The target is the peptide methionine sulfoxide reductase MsrA from Bacteroidota, and the starting design is a 66-residue helical minibinder. All the structures and binding outcomes here come from computation, and none has been measured.

Target sequence: MTKFNVLTEGESRVILGKGTESPGTSEFTASEENGTYVCKQCNQALYTSDSKFNSHCGWPSFDDEIDNSVTRVQDADGRRTEIVCSNCKGHLGHVFEGEMMTKKNIRHCVNGISMNFIDGGNELPAVIKEEQKDLSKFETATFGAGCFWCVEVLFQKLKGVESVESGYAGGKLKNPTYKMVCQGNTGSVEVTQIVFDPSIITYEKLADILFHVHDPTTLNQQGADKGTQYRSVIFYHSEEQKASAEKVLKEIDASNLWSNPIITAIEPINNYSKAEDYHQDYYNNNKSTNGYCNAVIGPKVAKFQLKYKNLIKE

Starting design: QNILDEFFDKHGRPSPEFLREEEYILENEHEFMENGEDQELFYFYLQVMRLARQGMTPEEIDRYIF

Predicted structure:
Amino acid sequence: MTKFNVLTEGESRVILGKGTESPGTSEFTASEENGTYVCKQCNQALYTSDSKFNSHCGWPSFDDEIDNSVTRVQDADGRRTEIVCSNCKGHLGHVFEGEMMTKKNIRHCVNGISMNFIDGGNELPAVIKEEQKDLSKFETATFGAGCFWCVEVLFQKLKGVESVESGYAGGKLKNPTYKMVCQGNTGSVEVTQIVFDPSIITYEKLADILFHVHDPTTLNQQGADKGTQYRSVIFYHSEEQKASAEKVLKEIDASNLWSNPIITAIEPINNYSKAEDYHQDYYNNNKSTNGYCNAVIGPKVAKFQLKYKNLIKE
Amino acid sequence: QNILDEFFDKHGRPSPEFLREEEYILENEHEFMENGEDQELFYFYLQVMRLARQGMTPEEIDRYIF
Repeated sequence: MTKFNVLTEGESRVILGKGTESPGTSEFTASEENGTYVCKQCNQALYTSDSKFNSHCGWPSFDDEIDNSVTRVQDADGRRTEIVCSNCKGHLGHVFEGEMMTKKNIRHCVNGISMNFIDGGNELPAVIKEEQKDLSKFETATFGAGCFWCVEVLFQKLKGVESVESGYAGGKLKNPTYKMVCQGNTGSVEVTQIVFDPSIITYEKLADILFHVHDPTTLNQQGADKGTQYRSVIFYHSEEQKASAEKVLKEIDASNLWSNPIITAIEPINNYSKAEDYHQDYYNNNKSTNGYCNAVIGPKVAKFQLKYKNLIKE
Repeated sequence: QNILDEFFDKHGRPSPEFLREEEYILENEHEFMENGEDQELFYFYLQVMRLARQGMTPEEIDRYIF
């Protein structure tokens, strides 16, 4: 149970929504006060005033972080490196290297609204930690079923699914980019990797759902998406999963749910890598402004919720 | 059973209830655009009706949307 500090709407836009504070608006930008900058959401100490410097960029700047307090994450476009609080994952800003503004040659450009300042004479507030679930009880499934934006959002909604990640698998090129995969010549498949609690939802049930939510009868194609990256495939993580996938495939094929034979490949998991951060949770992040999300994915989401309402998270 | 069975009569045509729901939705579009789940249902119903007007059966429509 998480009891992080309550955020205002403006704080939430930046810390949770990855927004950027207007330049020059933070009281911390020009501050020279001695003390410690802590995460607004969880109170973890992030920076000391000793590392603060004037970059003239309009945001608070630091050339070093408190050990292990900040995690670096690549932006969707690969051009900048996001920094987040290592404890709560709240957005802080971006880090730049090579500008030579200080001897350390590093600049953390941080949203002031993401931090509170603790004067050097005062005690640091207690860090608020979220209890981490025991991952040993979870199982992983990896499916290819066309555009991973479409598949991601459906499986995210199921009770017992802990997380869903969009990625690439099955090709020979290590850590391919989306652009490389889209050329259709890497062998890599757009996949959804599902971490789930098998005591709540079984692997067989996930596989059964998979066969109901995409066309498993078209070679290297899913609807209008053509290419080997869109092929129907189950990448199994164990011999038990292989046997379960084969069983479900036979049952679905025998049921005549699909008018053509099922051609889904069942292969061992191979060469998985996470897709770029901007692909993750794509539908939920883009549905208000993206026509494809509205016209193509939205109907699939509505249908899924109607069909599987007993299995949907509250 | 097909989740669309409630929306079609026994001849495969949109039921009177579904047609009334579609008319209501189109007349009140702005209300559906204010809520993400209502917006998803709006586009879902529009797609079902478009495909039905093209002559698709409920079974074909069901498979097509995914």

The binder's second helix lies against a helical patch of the target, with Y43, F44 and Q47 gathered around target P299 and E40 reaching target Y283 and K287. Both ends of the binder join in: I3 touches target K303 and K307, while D62, I65 and F66 also meet K303. Residues numbered up to 66 are always the binder's, and higher numbers are the target's. Each mutant is built on the best design so far, the incumbent, and compared with it.

What happens with E22Y, which replaces a first-helix glutamate that has no lasting contact with the target? The mutation is predicted to boost binding, and the mutant becomes the incumbent. Y22 makes no steady contact either. I3 now also rests on target L306, but the contacts offer no clear explanation for the gain.

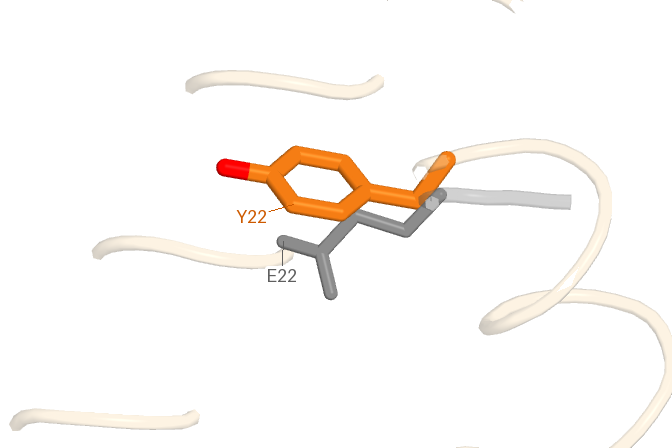
E22Y, with no target residue near enough to draw; close-ups show the old side chain in gray, the new in orange and target residues in blue. Here and below, any dashes link polar atoms that lie close in one sampled model; the text counts only contacts that most of the models share.

How does the binder respond to E37L, Q39K and F66V together? In the second helix, E37 grazes target Q305 and Q39 hydrogen-bonds to N294, while the terminal F66 lies against V213 and K300. Predicted binding is about the same, so the incumbent stays. L37 has no steady partner and K39 only brushes the target, but V66 reaches V213, H214 and W258 and makes a backbone hydrogen bond to K300. Gains and losses may cancel.

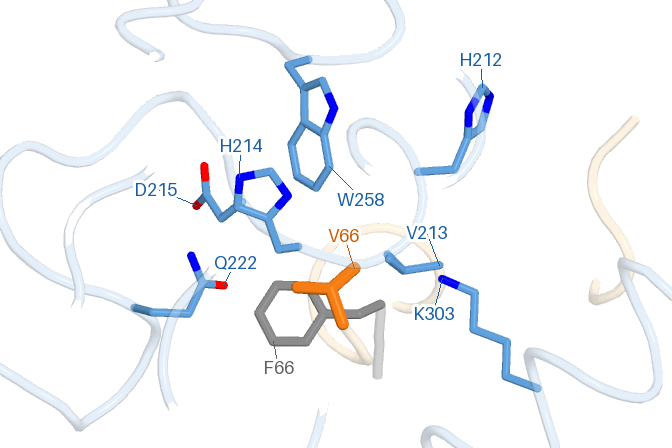
F66V beside target V213, H214 and W258.

What about P14L, at a loop proline with no regular target contact? It leaves predicted binding essentially unchanged and is not kept. The leucine finds no partner either, which suggests that this position matters little to the interface.

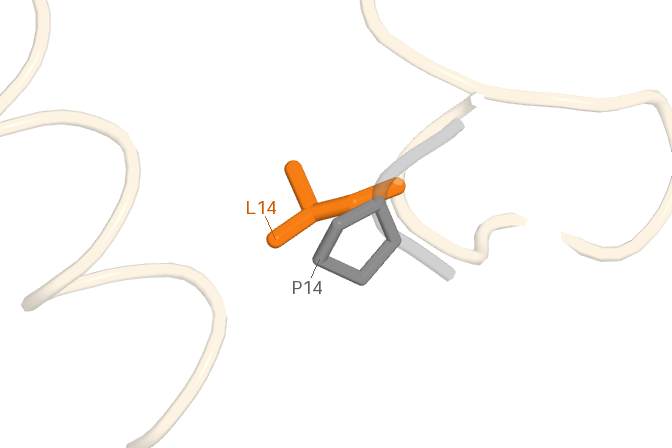
P14L, with no target residue close enough to show.

Next come Y43E and F66R: what follows when the ring on target N294 and P299 and the ring on V213 and K300 both become charged side chains? The pair is predicted to diminish binding sharply and is discarded. The mutant has no reliable docked position. Burying charge against nonpolar surfaces is costly, which may be the reason, though either mutation could be responsible.

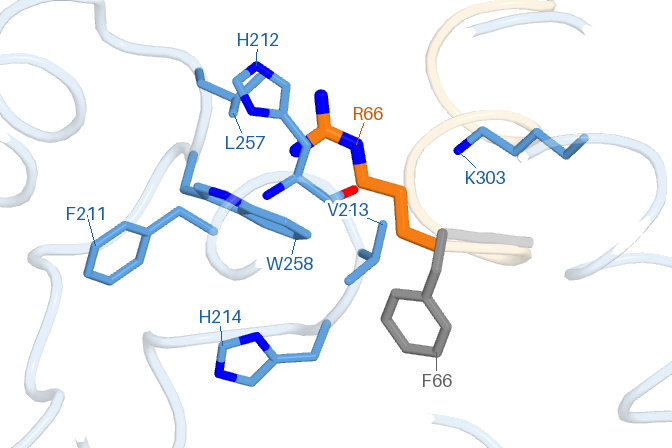
F66R, overlaid on the earlier pose, near target V213, H214 and W258.

And if E40Y is paired with Y43L? E40 hydrogen-bonds to target Y283 and Q305, lies against G298 and V301, and forms a salt bridge with K287; Y43 covers N294 and P299. The model predicts greatly diminished binding, so the incumbent holds. No dependable placement emerges. A tyrosine at 40 cannot supply the negative charge and a leucine at 43 lacks the flat ring, and either loss could matter.

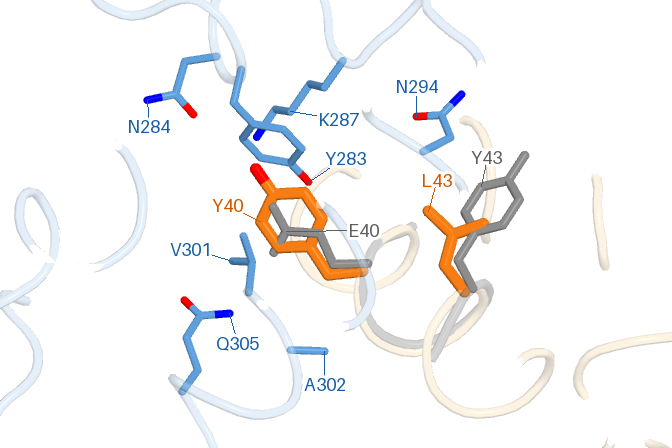
E40Y and Y43L, overlaid on the earlier pose, with target Y283, K287, N294 and V301.

What do Q39R and F66I do, replacing the glutamine bonded to target N294 and the ring on V213 and K300? Together they are predicted to boost binding, and both are carried forward. R39 lies against N294, while I66 nestles among V213, H214, D215 and W258 and hydrogen-bonds to K300 through its backbone. I65 gains a backbone bond to K303, though E40 loses its salt bridge. A branched side chain may fit this pocket well, but the arginine's share is unknown.

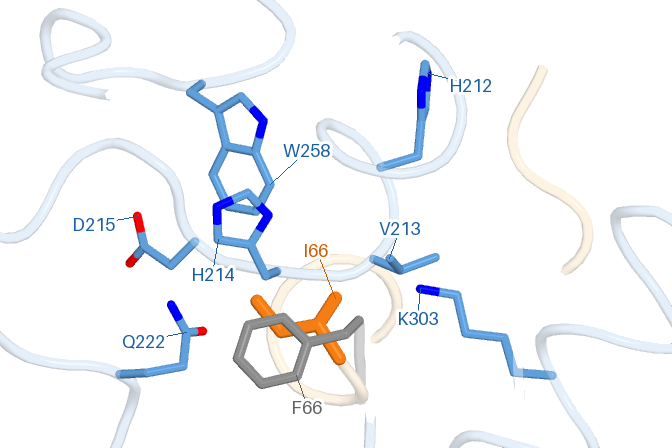
F66I among target V213, H214, D215 and W258.

How does I3P fare, where the isoleucine in the opening loop touches target K303, L306 and K307? Predicted binding holds about level, and the incumbent is retained. Proline touches the same residues, and F7 picks up L306. Either compact nonpolar side chain seems able to cover the leucine and the lysines' hydrocarbon stems.

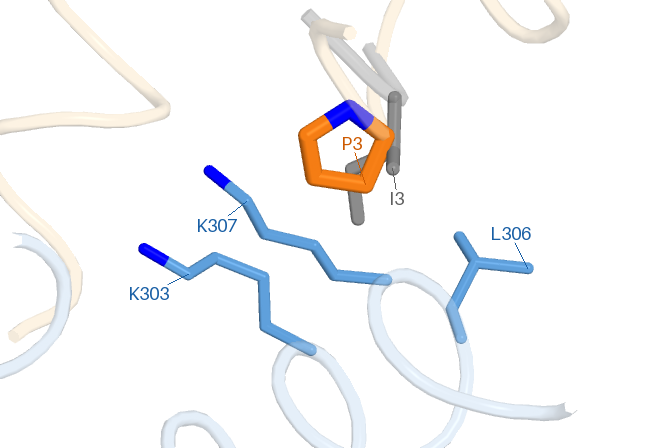
I3P against target K303, L306 and K307.

What if I3P is combined with Y43F, F44L and Q47L? Those three second-helix residues all touch target P299, with Y43 also on N294 and A295, and F44 on A302, K303 and L306. This set is predicted to boost binding, and all four mutations enter the incumbent. F43, L44 and L47 still surround P299, and P3 keeps the isoleucine's partners. Q1 gains a backbone hydrogen bond to K307 and L4 meets K303, while I66 leaves V213. Shedding a hydroxyl and an amide plausibly suits the nonpolar proline, although no single mutation can be credited.

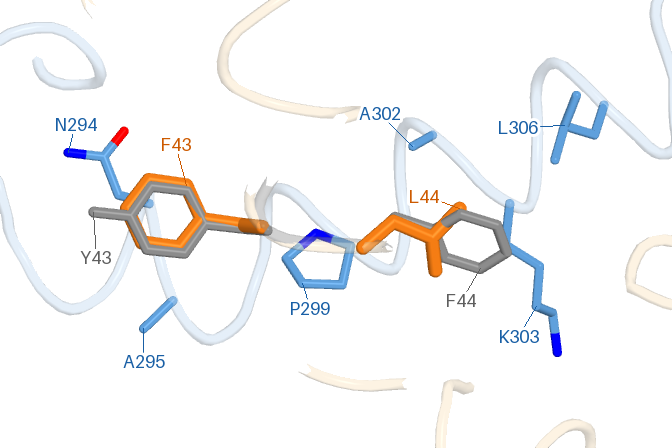
F44L and Y43F around target N294, P299 and A302.

What comes of D62F, at a third-helix aspartate that holds target K303 by both a salt bridge and a backbone hydrogen bond? This mutation alone is predicted to diminish binding severely, and it is dropped. F62 keeps the backbone bond and lies against the lysine, but cannot pair with its charge. Despite small shifts at R39 and I66, the lost salt bridge is the likeliest cause.

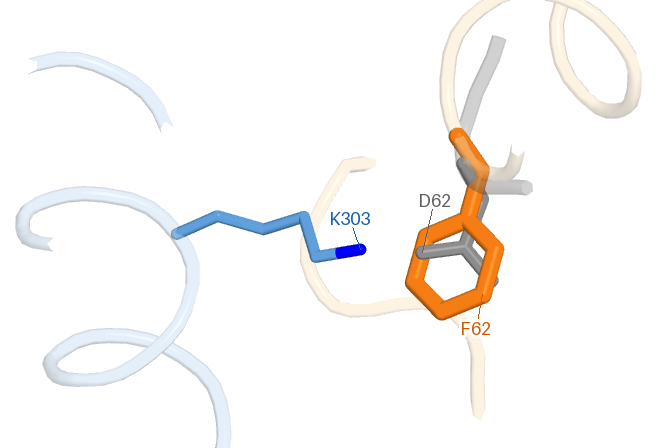
D62F beside target K303.

How about D5L, I25M and P58A, in the opening loop, first helix and third helix, where none of the old residues steadily touches the target? The prediction is a boost in binding, so all three are adopted. The new residues make no lasting target contact either. An effect on the binder's own fold is possible, but the interface does not account for the result.

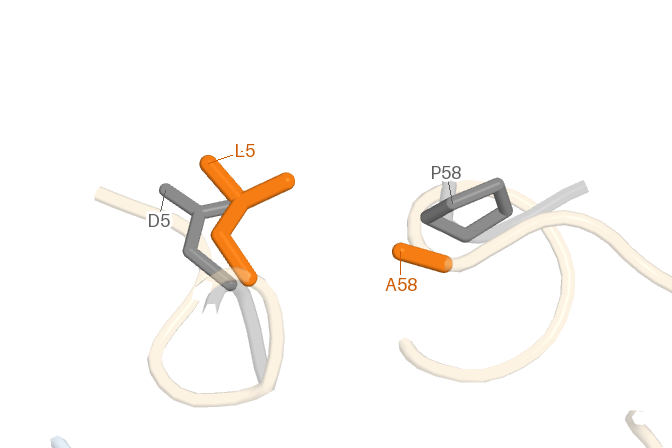
D5L and P58A, with no target residue within drawing range.

What is the effect of F7W, R39S, E40Q and L44K? F7 rests on target L306, and R39 now touches S288 and hydrogen-bonds to N294 and the K287 backbone. E40 bonds to Y283 and again pairs with K287, while L44 covers P299 and A302. Binding is predicted to diminish steeply, and the mutant is set aside. It cannot be placed with confidence. Removing the acid at 40 and putting a charge on the nonpolar patch are both plausible causes, among several changes made at once.

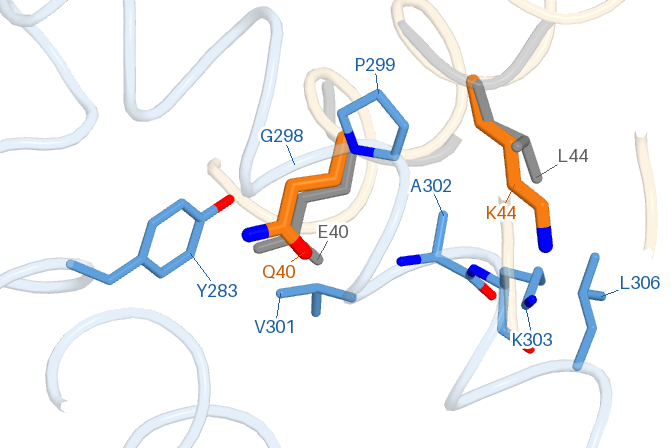
E40Q and L44K, overlaid on the earlier pose, near target Y283, P299 and A302.

What do L4Q and F7L bring to the opening loop, where L4 leans on target K303 and F7 on L306? They are predicted to diminish binding greatly, and neither is kept. Q4 only skims L306 and K309, and L7 has no steady contact. P3 also loses K303 and L306, and Q1 its backbone bond to K307. The loop seems to work as a unit, with one or both of the original side chains holding it in place.

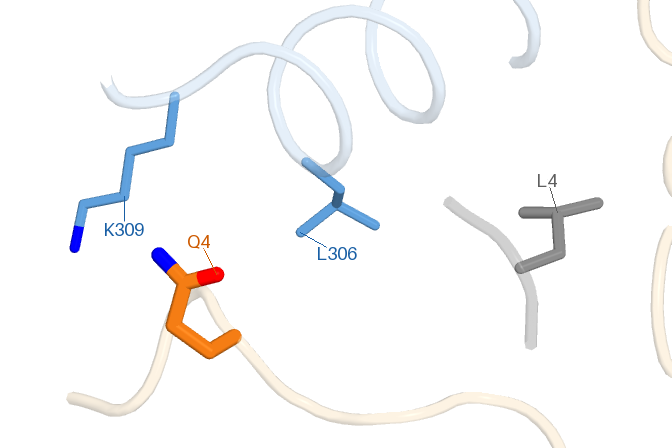
L4Q near target L306 and K309, with the old binder overlaid on the new pose.

Where do P14L, H30A and R53Q lead, given that these residues, in a loop and the first two helices, have no regular target partners? The model sees no real change in binding, and the incumbent remains. The replacements also stay clear of the target, consistent with the earlier result for P14L alone.

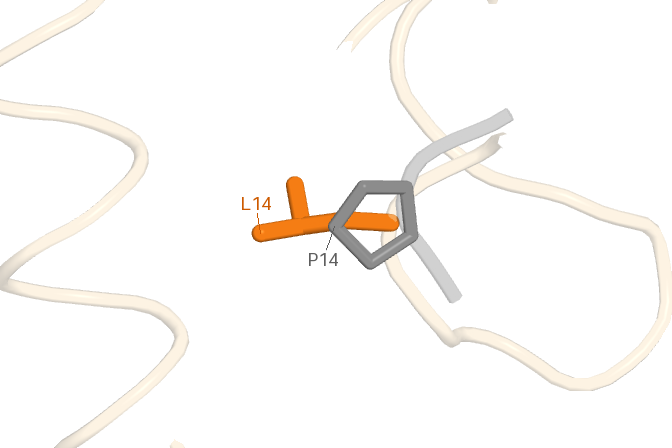
P14L, with no target residue nearby to draw.

What happens when P3W puts a large ring where proline meets target K303, L306 and K307? It is predicted to diminish binding, so the proline stays. W3 touches the same residues and L44 gains K303, but Q1 loses its backbone bond to K307 and L4 slips off K303. Since isoleucine and proline perform alike here, tryptophan's bulk probably displaces its neighbors.

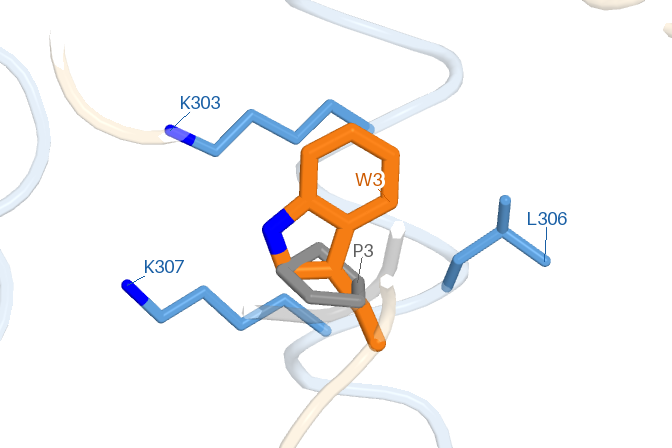
P3W against target K303, L306 and K307.

How does the design take L4E, L44V, R63K and I66E? L4 touches target K303, L44 covers P299 and A302, R63 grazes L257, and I66 sits among H214, D215 and W258. A large drop in binding is predicted, and the mutant is passed over. It has no trustworthy pose. Two nonpolar contacts become acidic, with E66 possibly repelled by target D215, but the individual effects cannot be separated.

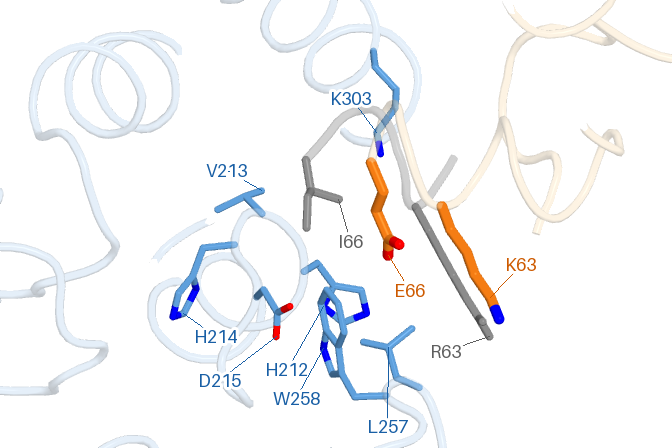
I66E and R63K, overlaid on the earlier pose, near target D215, L257 and W258.

And what of E40K, L44F and I66M, which alter the acid paired with target Y283 and K287, the leucine on P299 and A302, and the isoleucine beside W258? The combination is predicted to diminish binding heavily, leaving the incumbent in place. F44 reaches K303 and L306 as it did originally, and M66 still occupies the pocket. K40 hydrogen-bonds to Q305 but loses Y283 and K287. That charge reversal is the leading suspect, though it is not tested alone.

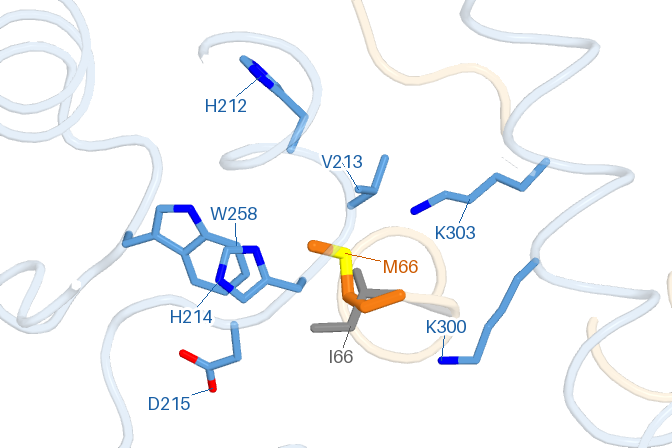
I66M among target V213, H214 and W258.

The best design overall carries I3P, D5L, E22Y, I25M, Q39R, Y43F, F44L, Q47L, P58A and F66I. It is predicted to bind far better than the starting design, and its interface is modelled with confidence.

Final design: QNPLLEFFDKHGRPSPEFLREYEYMLENEHEFMENGEDRELFFLYLLVMRLARQGMTAEEIDRYII

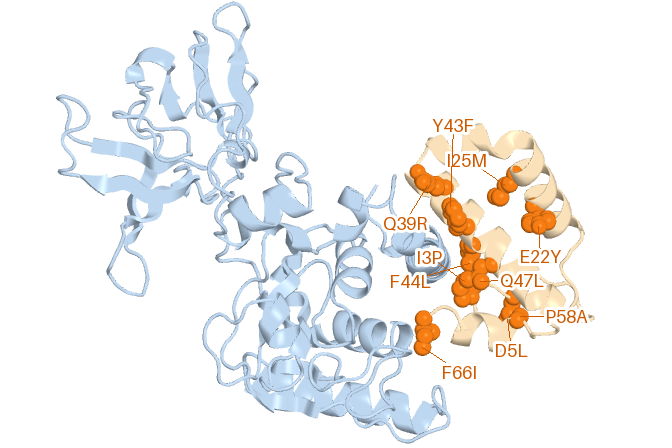
The final complex, with the target in pale blue, the binder in pale orange and the side chains that differ from the start as orange spheres.

For this target, the predictions favor a nonpolar center with acids on either side. Binder positions 43, 44 and 47 surround target P299, best served here by a phenylalanine and two leucines. An aspartate at 62 pairs with target K303, the most directly supported requirement. A glutamate at 40 meets Y283 and K287, and every mutant replacing it fares much worse, though always with other mutations present. Arginine at 39 adds polar contacts around K287 and N294.

At the binder's ends, the predictions favor a compact nonpolar residue at 3, with L4 and F7, against target K303, L306 and K307. They also favor isoleucine at 66 beside H214 and W258, with the terminal backbone bonded to K300 and K303. They argue against bulk at 3, against losing either acid, and, less directly, against polar residues at 4 or charges at 43, 44 and 66. Positions away from the interface can also improve predicted binding, for reasons the contacts do not reveal.